# Nanobody substitutions against a gamma-butyrobetaine hydroxylase-like N-terminal domain

The starting design was a 120-residue nanobody that laid its CDR3 loop along a strand of the target, a gamma-butyrobetaine hydroxylase-like N-terminal domain-containing protein from Pseudomonadota. All structures and changes in binding were predictions, not measurements.

Target sequence: MIPENIILSENKKELTLEYGATKSVMSAEFLRVNSPSAEVKGHSPAQKKTVSGKRAVSINSIELVGNYAIKLIFDDGHATGIYTWQYLKELFNGKDKIWKEYITELRKKGLNRD

Starting design: QVQLVESGGGMVQPGGSLRLSCAASGFTFSGYYMSWVRRAPGKGPEWVSDINKGGDKTWYADSVKGRFTISRDNAKNTLYLQMNSLKPEDTALYYCARATRSKRTIRLHWGQGTQVTVSS

Predicted complex (target, then binder):
Amino acid sequence: MIPENIILSENKKELTLEYGATKSVMSAEFLRVNSPSAEVKGHSPAQKKTVSGKRAVSINSIELVGNYAIKLIFDDGHATGIYTWQYLKELFNGKDKIWKEYITELRKKGLNRD
Amino acid sequence: QVQLVESGGGMVQPGGSLRLSCAASGFTFSGYYMSWVRRAPGKGPEWVSDINKGGDKTWYADSVKGRFTISRDNAKNTLYLQMNSLKPEDTALYYCARATRSKRTIRLHWGQGTQVTVSS
Repeated sequence: MIPENIILSENKKELTLEYGATKSVMSAEFLRVNSPSAEVKGHSPAQKKTVSGKRAVSINSIELVGNYAIKLIFDDGHATGIYTWQYLKELFNGKDKIWKEYITELRKKGLNRD
Repeated sequence: QVQLVESGGGMVQPGGSLRLSCAASGFTFSGYYMSWVRRAPGKGPEWVSDINKGGDKTWYADSVKGRFTISRDNAKNTLYLQMNSLKPEDTALYYCARATRSKRTIRLHWGQGTQVTVSS
């Protein structure tokens, strides 16, 4: 599904995707720690990294990649994640579960959001 | 008011050809990159092709390279997709698309689409 509008909040900490009357809102931190870049996802599940310390991250800017994806440029210098419309929908649909698993992984590894 | 109206879809046998058109109005057509996107039944939207403002640079998804050709006629405000060697996997609703961007907002505009059905 392709969103009609993609809106970065004034404080740059929330991204809203609008699909007609339906809105999905995701935090910059959530998007950052789930970046689809090779630095985060790796080239296999075994290479996936648990990104920590991103509570305060914001999105500096959004770049279109064709009309099929966006690149998010974060204030921590991370700019290599290409978020397809499908991936953004998957992230929002699983947001609560993905977030809980991330917090559990942080705790298991002795990491935190700060 | 931005309007994009796709046409030229239909039913065709595998190996056949179709030419899609997209009539654009309500904006300066020559000032924008344009795209084709398709949506197969039960699937999310798939990017097919992009074309730059002047029409001299084009990009294609791997699944359509060598079979599909995007083009534009800026004098007629029309975008085209020539589809050759069609396969059942190309069955989808095809949309032309334009994006605009401001500081914190990206807005996407697309038409109602034109149906392409490839079956024997």

With each chain numbered sequentially, binder Arg104, Ile106 and Leu108 formed backbone-to-backbone hydrogen bonds with target Leu8, Ile6 and Glu4, respectively. Ser35 in CDR1 hydrogen-bonded to target Asn67. From the framework, Val37, Pro45 and Trp110 gathered around target Ile2, while Trp47 rested on target Tyr68.

1. Asp50Ser replaced a CDR2 aspartate that only grazed target Gly66 and Asn67. The candidate scored about level with the starting design, which remained the running best. Serine made no lasting contact, suggesting that the aspartate contributed little in this design.

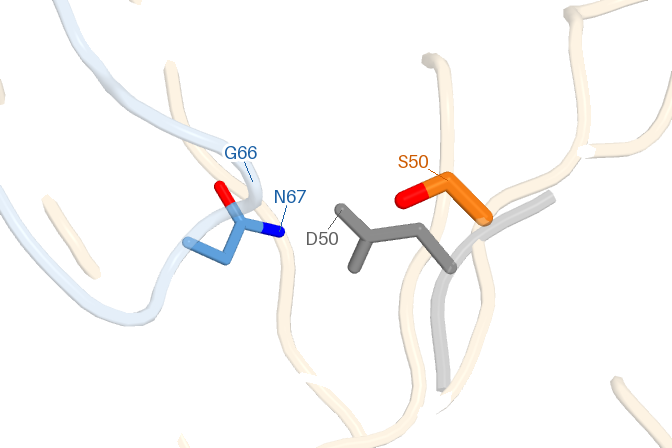
Asp50Ser beside target Gly66 and Asn67, with the old side chain gray, the new one orange and target residues blue. The close-ups each come from a single predicted structure, whose polar contacts are dashed; only those that persist from model to model count as bonds in the text.

2. Ala99Asn altered a CDR3 alanine that lay against target Leu64. It was predicted to bind worse and was dropped. No reliable pose emerged, but a larger, polar amide may have been a poor neighbor for the leucine.

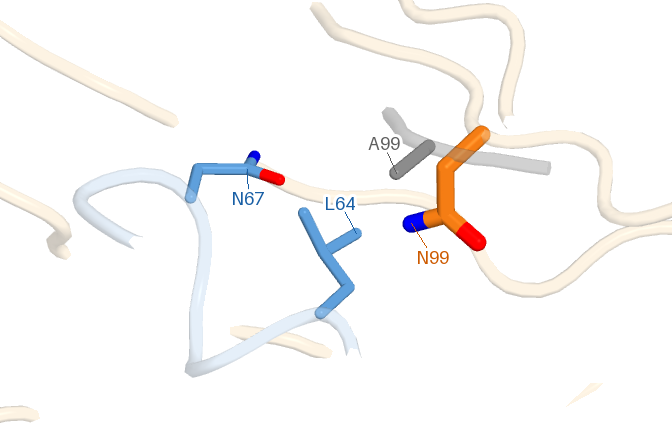
Ala99Asn with target Leu64 and Asn67.

3. Arg104Asn/Arg107His changed two CDR3 arginines: the first bonded to the backbone of target Leu8 and lay across Leu8, Ser9 and Glu10, and the second hydrogen-bonded to target Asn5. Predicted binding was about unchanged, and the running best stood. Asn104 retained backbone pairing and packing with Leu8, and His107 bonded to Asn5. These contacts may have sufficed, or one substitution may have offset the other.

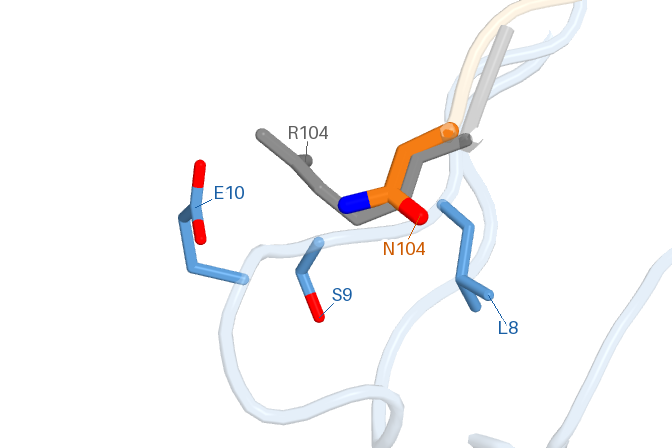
Arg104Asn with target Leu8, Ser9 and Glu10.

4. Arg104Met exchanged the arginine spanning target Leu8 to Glu10 for a long, uncharged side chain. This candidate scored below the running best and was discarded. Its pose was uncertain, though length without polar groups appeared insufficient.

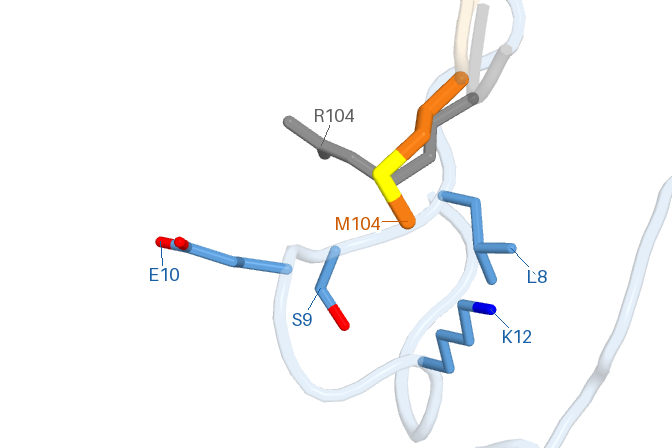
Arg104Met with target Leu8, Ser9, Glu10 and Lys12.

5. Ser35Thr/Arg104Ser added a methyl group to the serine bonded to target Asn67 and shortened the side chain covering target Leu8 to Glu10. The pair was predicted to bind worse and was not kept. Its contacts could not be assigned. Crowding at Asn67 or loss of the arginine's reach could have been responsible.

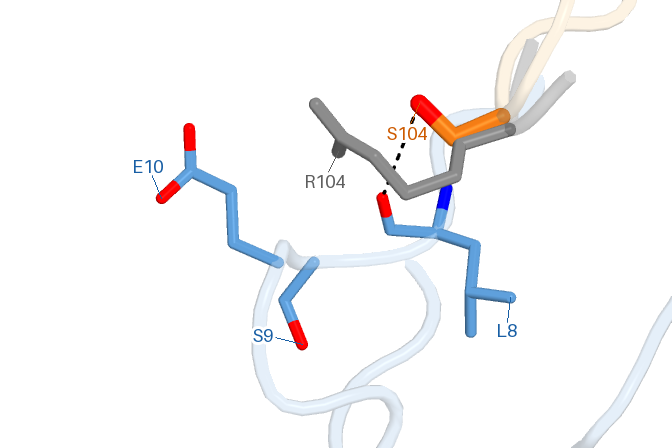
Arg104Ser with target Leu8, Ser9 and Glu10.

6. Arg104Leu/Ile106Leu replaced both the arginine at target Leu8 and the isoleucine nestled among target Ile6, Ile62 and Leu64. It scored far below the running best and was set aside. No dependable pose was obtained. Leucine lacks arginine's side-chain hydrogen-bond donors and branches differently from isoleucine, so both sites may have suffered.

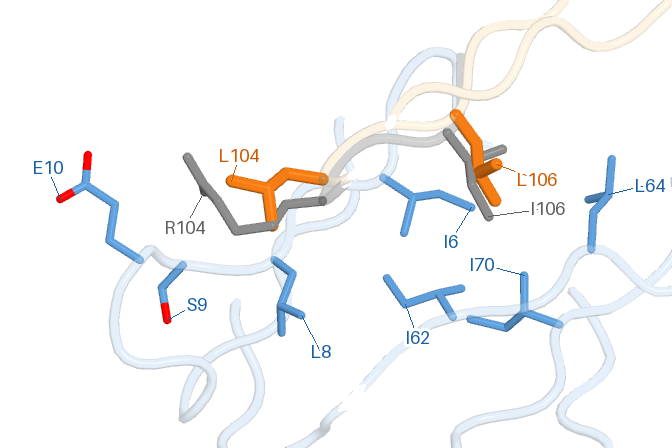
Arg104Leu/Ile106Leu with target Ile6, Leu8, Ser9, Glu10, Ile62 and Leu64.

7. Arg101Pro/Arg104Lys changed the CDR3 arginines that hydrogen-bonded to the backbones of target Ile62 and Leu8, respectively. Predicted binding was worse, leaving the running best in place. The binder could not be placed reliably. Proline may have constrained the loop, but its effect was inseparable from the lysine's.

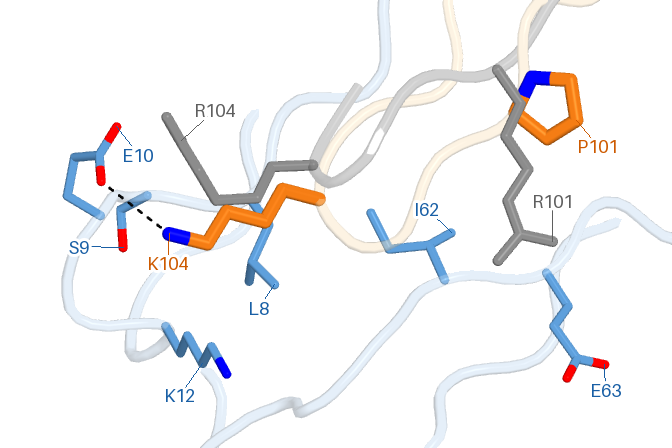
Arg101Pro/Arg104Lys with target Leu8, Ser9, Glu10, Ile62 and Glu63.

8. Arg104Lys alone kept a positive charge on the residue lying across target Leu8 to Glu10. The candidate scored below the running best and was dropped. Although its pose was unresolved, the result suggested that charge could not stand in for arginine's flat guanidinium group and its hydrogen bonding.

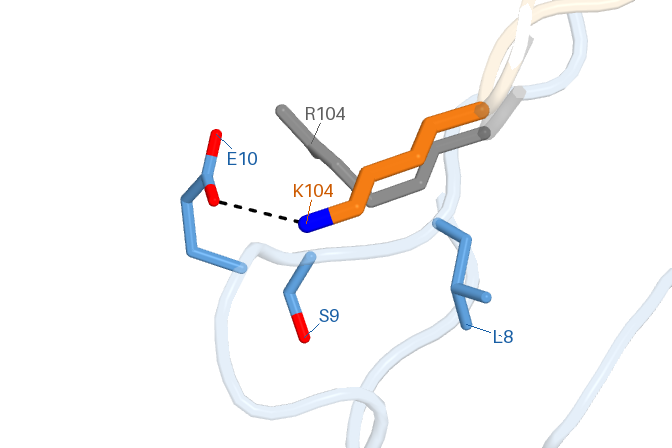
Arg104Lys with target Leu8, Ser9 and Glu10.

9. Met34Ile/Lys103Gly altered a CDR1 and a CDR3 residue, neither in regular contact with the target. The pair was predicted to bind better and became the running best. Ile34 brushed target Asn67, while Gly103 stayed out of contact. Binder Arg104 gained a hydrogen bond to the backbone of target Ser9, and binder Leu108 lost its packing on target Pro3. The benefit was plausibly indirect, through loop flexibility or internal packing, and could not be assigned to either substitution.

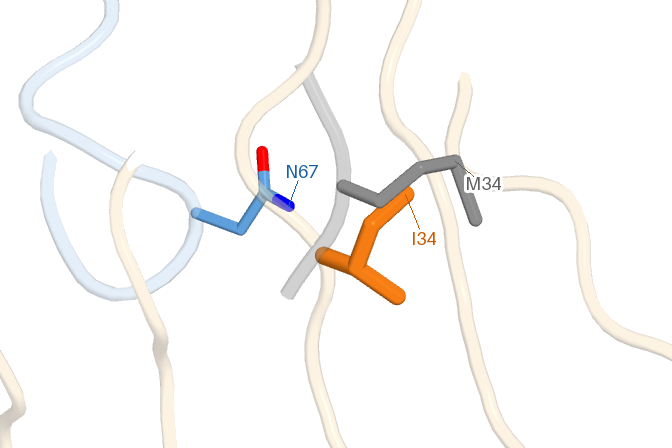
Met34Ile with target Asn67.

10. Asp50Gly/Arg101Asn replaced the aspartate, which now lay against target Asn67 and Tyr68 and bonded to their backbones, and the arginine bonded to target Ile62. It scored below the running best and was not retained. Gly50 made no persistent contact, and Asn101 only skimmed Ile62. Binder Tyr33 also lost a bond to Asn67, and binder Val37 and Pro45 lost contacts with target Ile2, suggesting that the interface had loosened more widely.

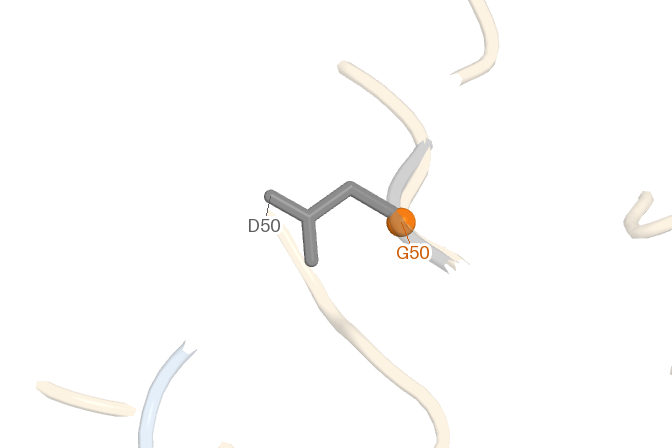
Asp50Gly, with the old binder laid onto the new pose and no target residue near enough to draw.

11. Leu108Trp enlarged a CDR3 residue that touched target Ile2 and paired with the backbone of target Glu4. This candidate scored above the running best and replaced it. Tryptophan packed against target Ile2, Glu4, Asn67 and Trp85 and hydrogen-bonded to the backbone of Pro3. Its broad ring probably filled the site more completely, outweighing the loss of the Glu4 pairing and of the bond from binder Arg104 to target Ser9.

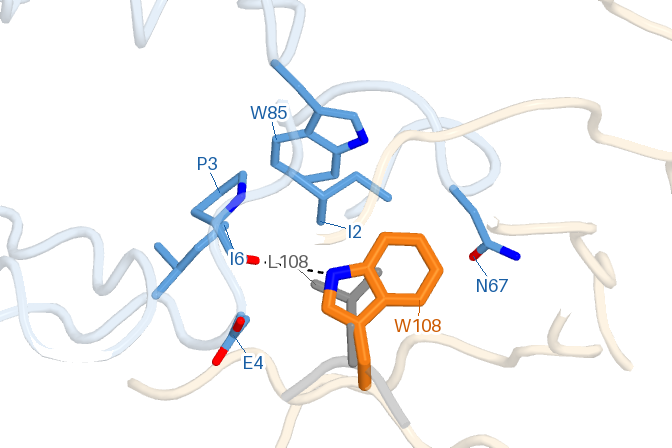
Leu108Trp with target Ile2, Pro3, Glu4, Asn67 and Trp85.

12. Tyr33His/Arg104Met changed a CDR1 tyrosine that rested on target Gly66 and bonded through its backbone to Asn67, along with the arginine across target Leu8 to Glu10. The candidate was predicted to bind far worse and was discarded. His33 preserved the tyrosine's contacts. Met104 kept backbone pairing and packing with Leu8 but lost the additional hydrogen bond and the contacts with Ser9 and Glu10. Given candidate 4, methionine probably caused at least part of the decline.

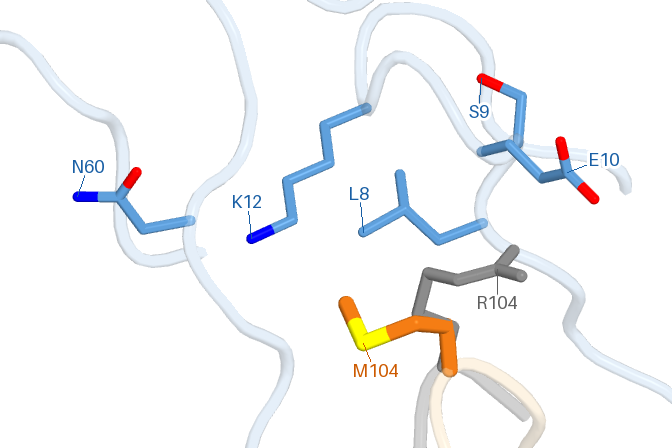
Arg104Met with target Leu8, Ser9, Glu10, Lys12 and Asn60.

13. Gly31Asp introduced a negative charge at a CDR1 position with no sustained target contact. It scored about the same as the running best and was not adopted. The aspartate also stayed clear of the target, which likely explained the indifference.

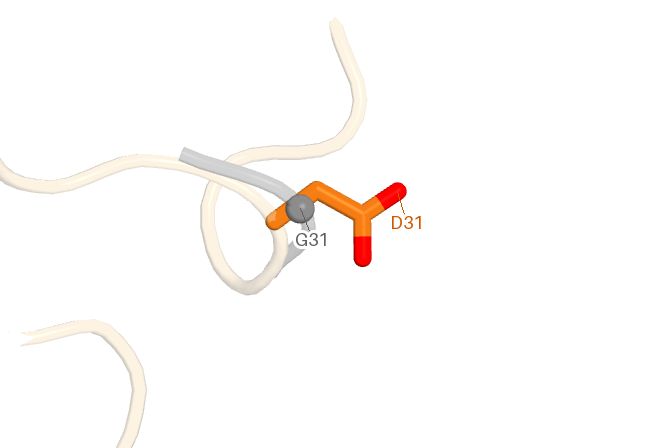
Gly31Asp, with no target residue near enough to draw.

14. Arg101Leu/Thr105Ile replaced the arginine bonded to target Ile62 and a CDR3 threonine in slight contact with target Ile6 and Ile7. Predicted binding was comparable, so the running best was retained. Leu101 settled against target Leu64, and Ile105 against Ile7. Binder Ala99 gained a backbone bond to target Asn67, while binder Ile106 lost its packing on Ile62. The new contacts may have balanced those given up at Ile62.

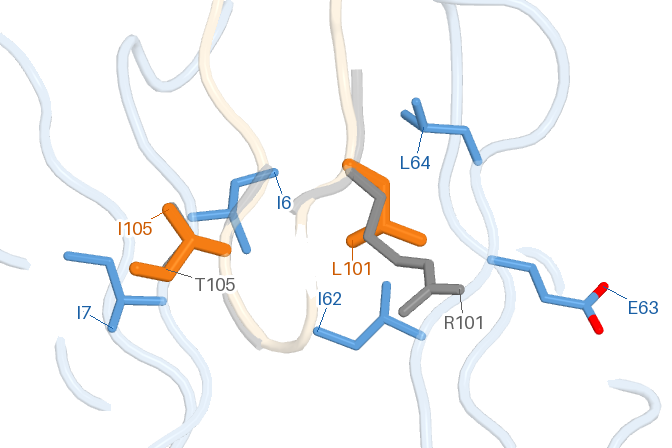
Arg101Leu/Thr105Ile with target Ile6, Ile7, Ile62, Glu63 and Leu64.

15. Ala99Asn, now made in the updated running best, again replaced the alanine against target Leu64. It scored far below that design and was dropped. Asn99 hydrogen-bonded to target Asn67, and CDR3 gained bonds to target Glu4, Asn5 and Ser9. However, the Leu64 packing disappeared, as did binder Arg39's salt bridge with Glu4 and binder Pro45's backbone bond with target Ile2. The amide may have shifted the binder at a cost that the added hydrogen bonds did not repay.

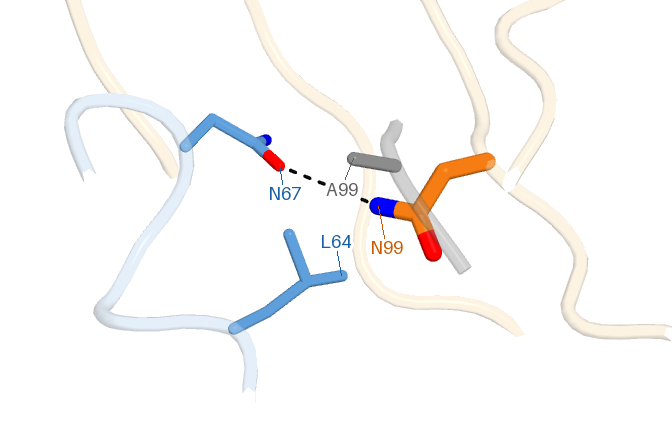
Ala99Asn with target Leu64 and Asn67.

16. Lys57Arg/Thr100Phe changed a CDR2 lysine without stable target contact and a CDR3 threonine that grazed target Leu64. The pair was predicted to bind far better and became the running best. Arg57 remained out of contact and Phe100 still only brushed Leu64, so their own contacts did not explain the gain. Binder Asp50 and the Ala99 backbone each acquired a hydrogen bond to target Asn67, suggesting better-positioned loops, though neither substitution was tested alone.

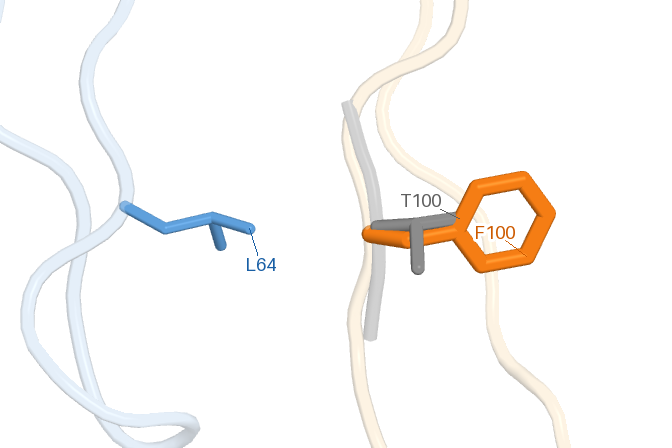
Thr100Phe with target Leu64.

The overall best was candidate 16, carrying Met34Ile/Lys57Arg/Thr100Phe/Lys103Gly/Leu108Trp. It scored far above the starting design, and its interface was predicted with confidence.

Final design: QVQLVESGGGMVQPGGSLRLSCAASGFTFSGYYISWVRRAPGKGPEWVSDINKGGDRTWYADSVKGRFTISRDNAKNTLYLQMNSLKPEDTALYYCARAFRSGRTIRWHWGQGTQVTVSS

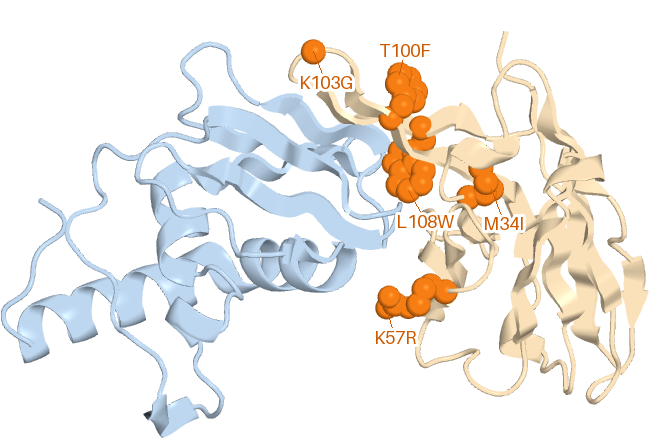
The final complex, with the target pale blue, the binder pale orange and side chains that differ from the start as orange spheres.

The predictions favored a binder whose CDR3 backbone paired with target Ile6 and Leu8. That loop placed Arg104 across target Leu8 to Glu10, nonpolar Ile106 among target Ile6, Ile62 and Leu64, small Ala99 against Leu64, and aromatic Trp108 against target Ile2 and Trp85. Target Asn67 drew hydrogen bonds from the binder's polar Ser35 and Asp50 and the backbones of Tyr33 and Ala99. Binder Val37, Pro45 and Trp47 covered target Ile2, binder Trp47 and Trp59 met target Tyr68, and binder Arg39 formed a salt bridge with target Glu4, though these positions were never varied. Substitution pairs with little direct contact were also favored, possibly because they shaped the loops.

The predictions disfavored asparagine at binder position 99 and methionine or lysine at 104, where the only tolerated replacement was asparagine accompanied by His107. Ser35Thr/Arg104Ser, Arg104Leu/Ile106Leu and Asp50Gly/Arg101Asn were disfavored as pairs, with their individual effects unresolved.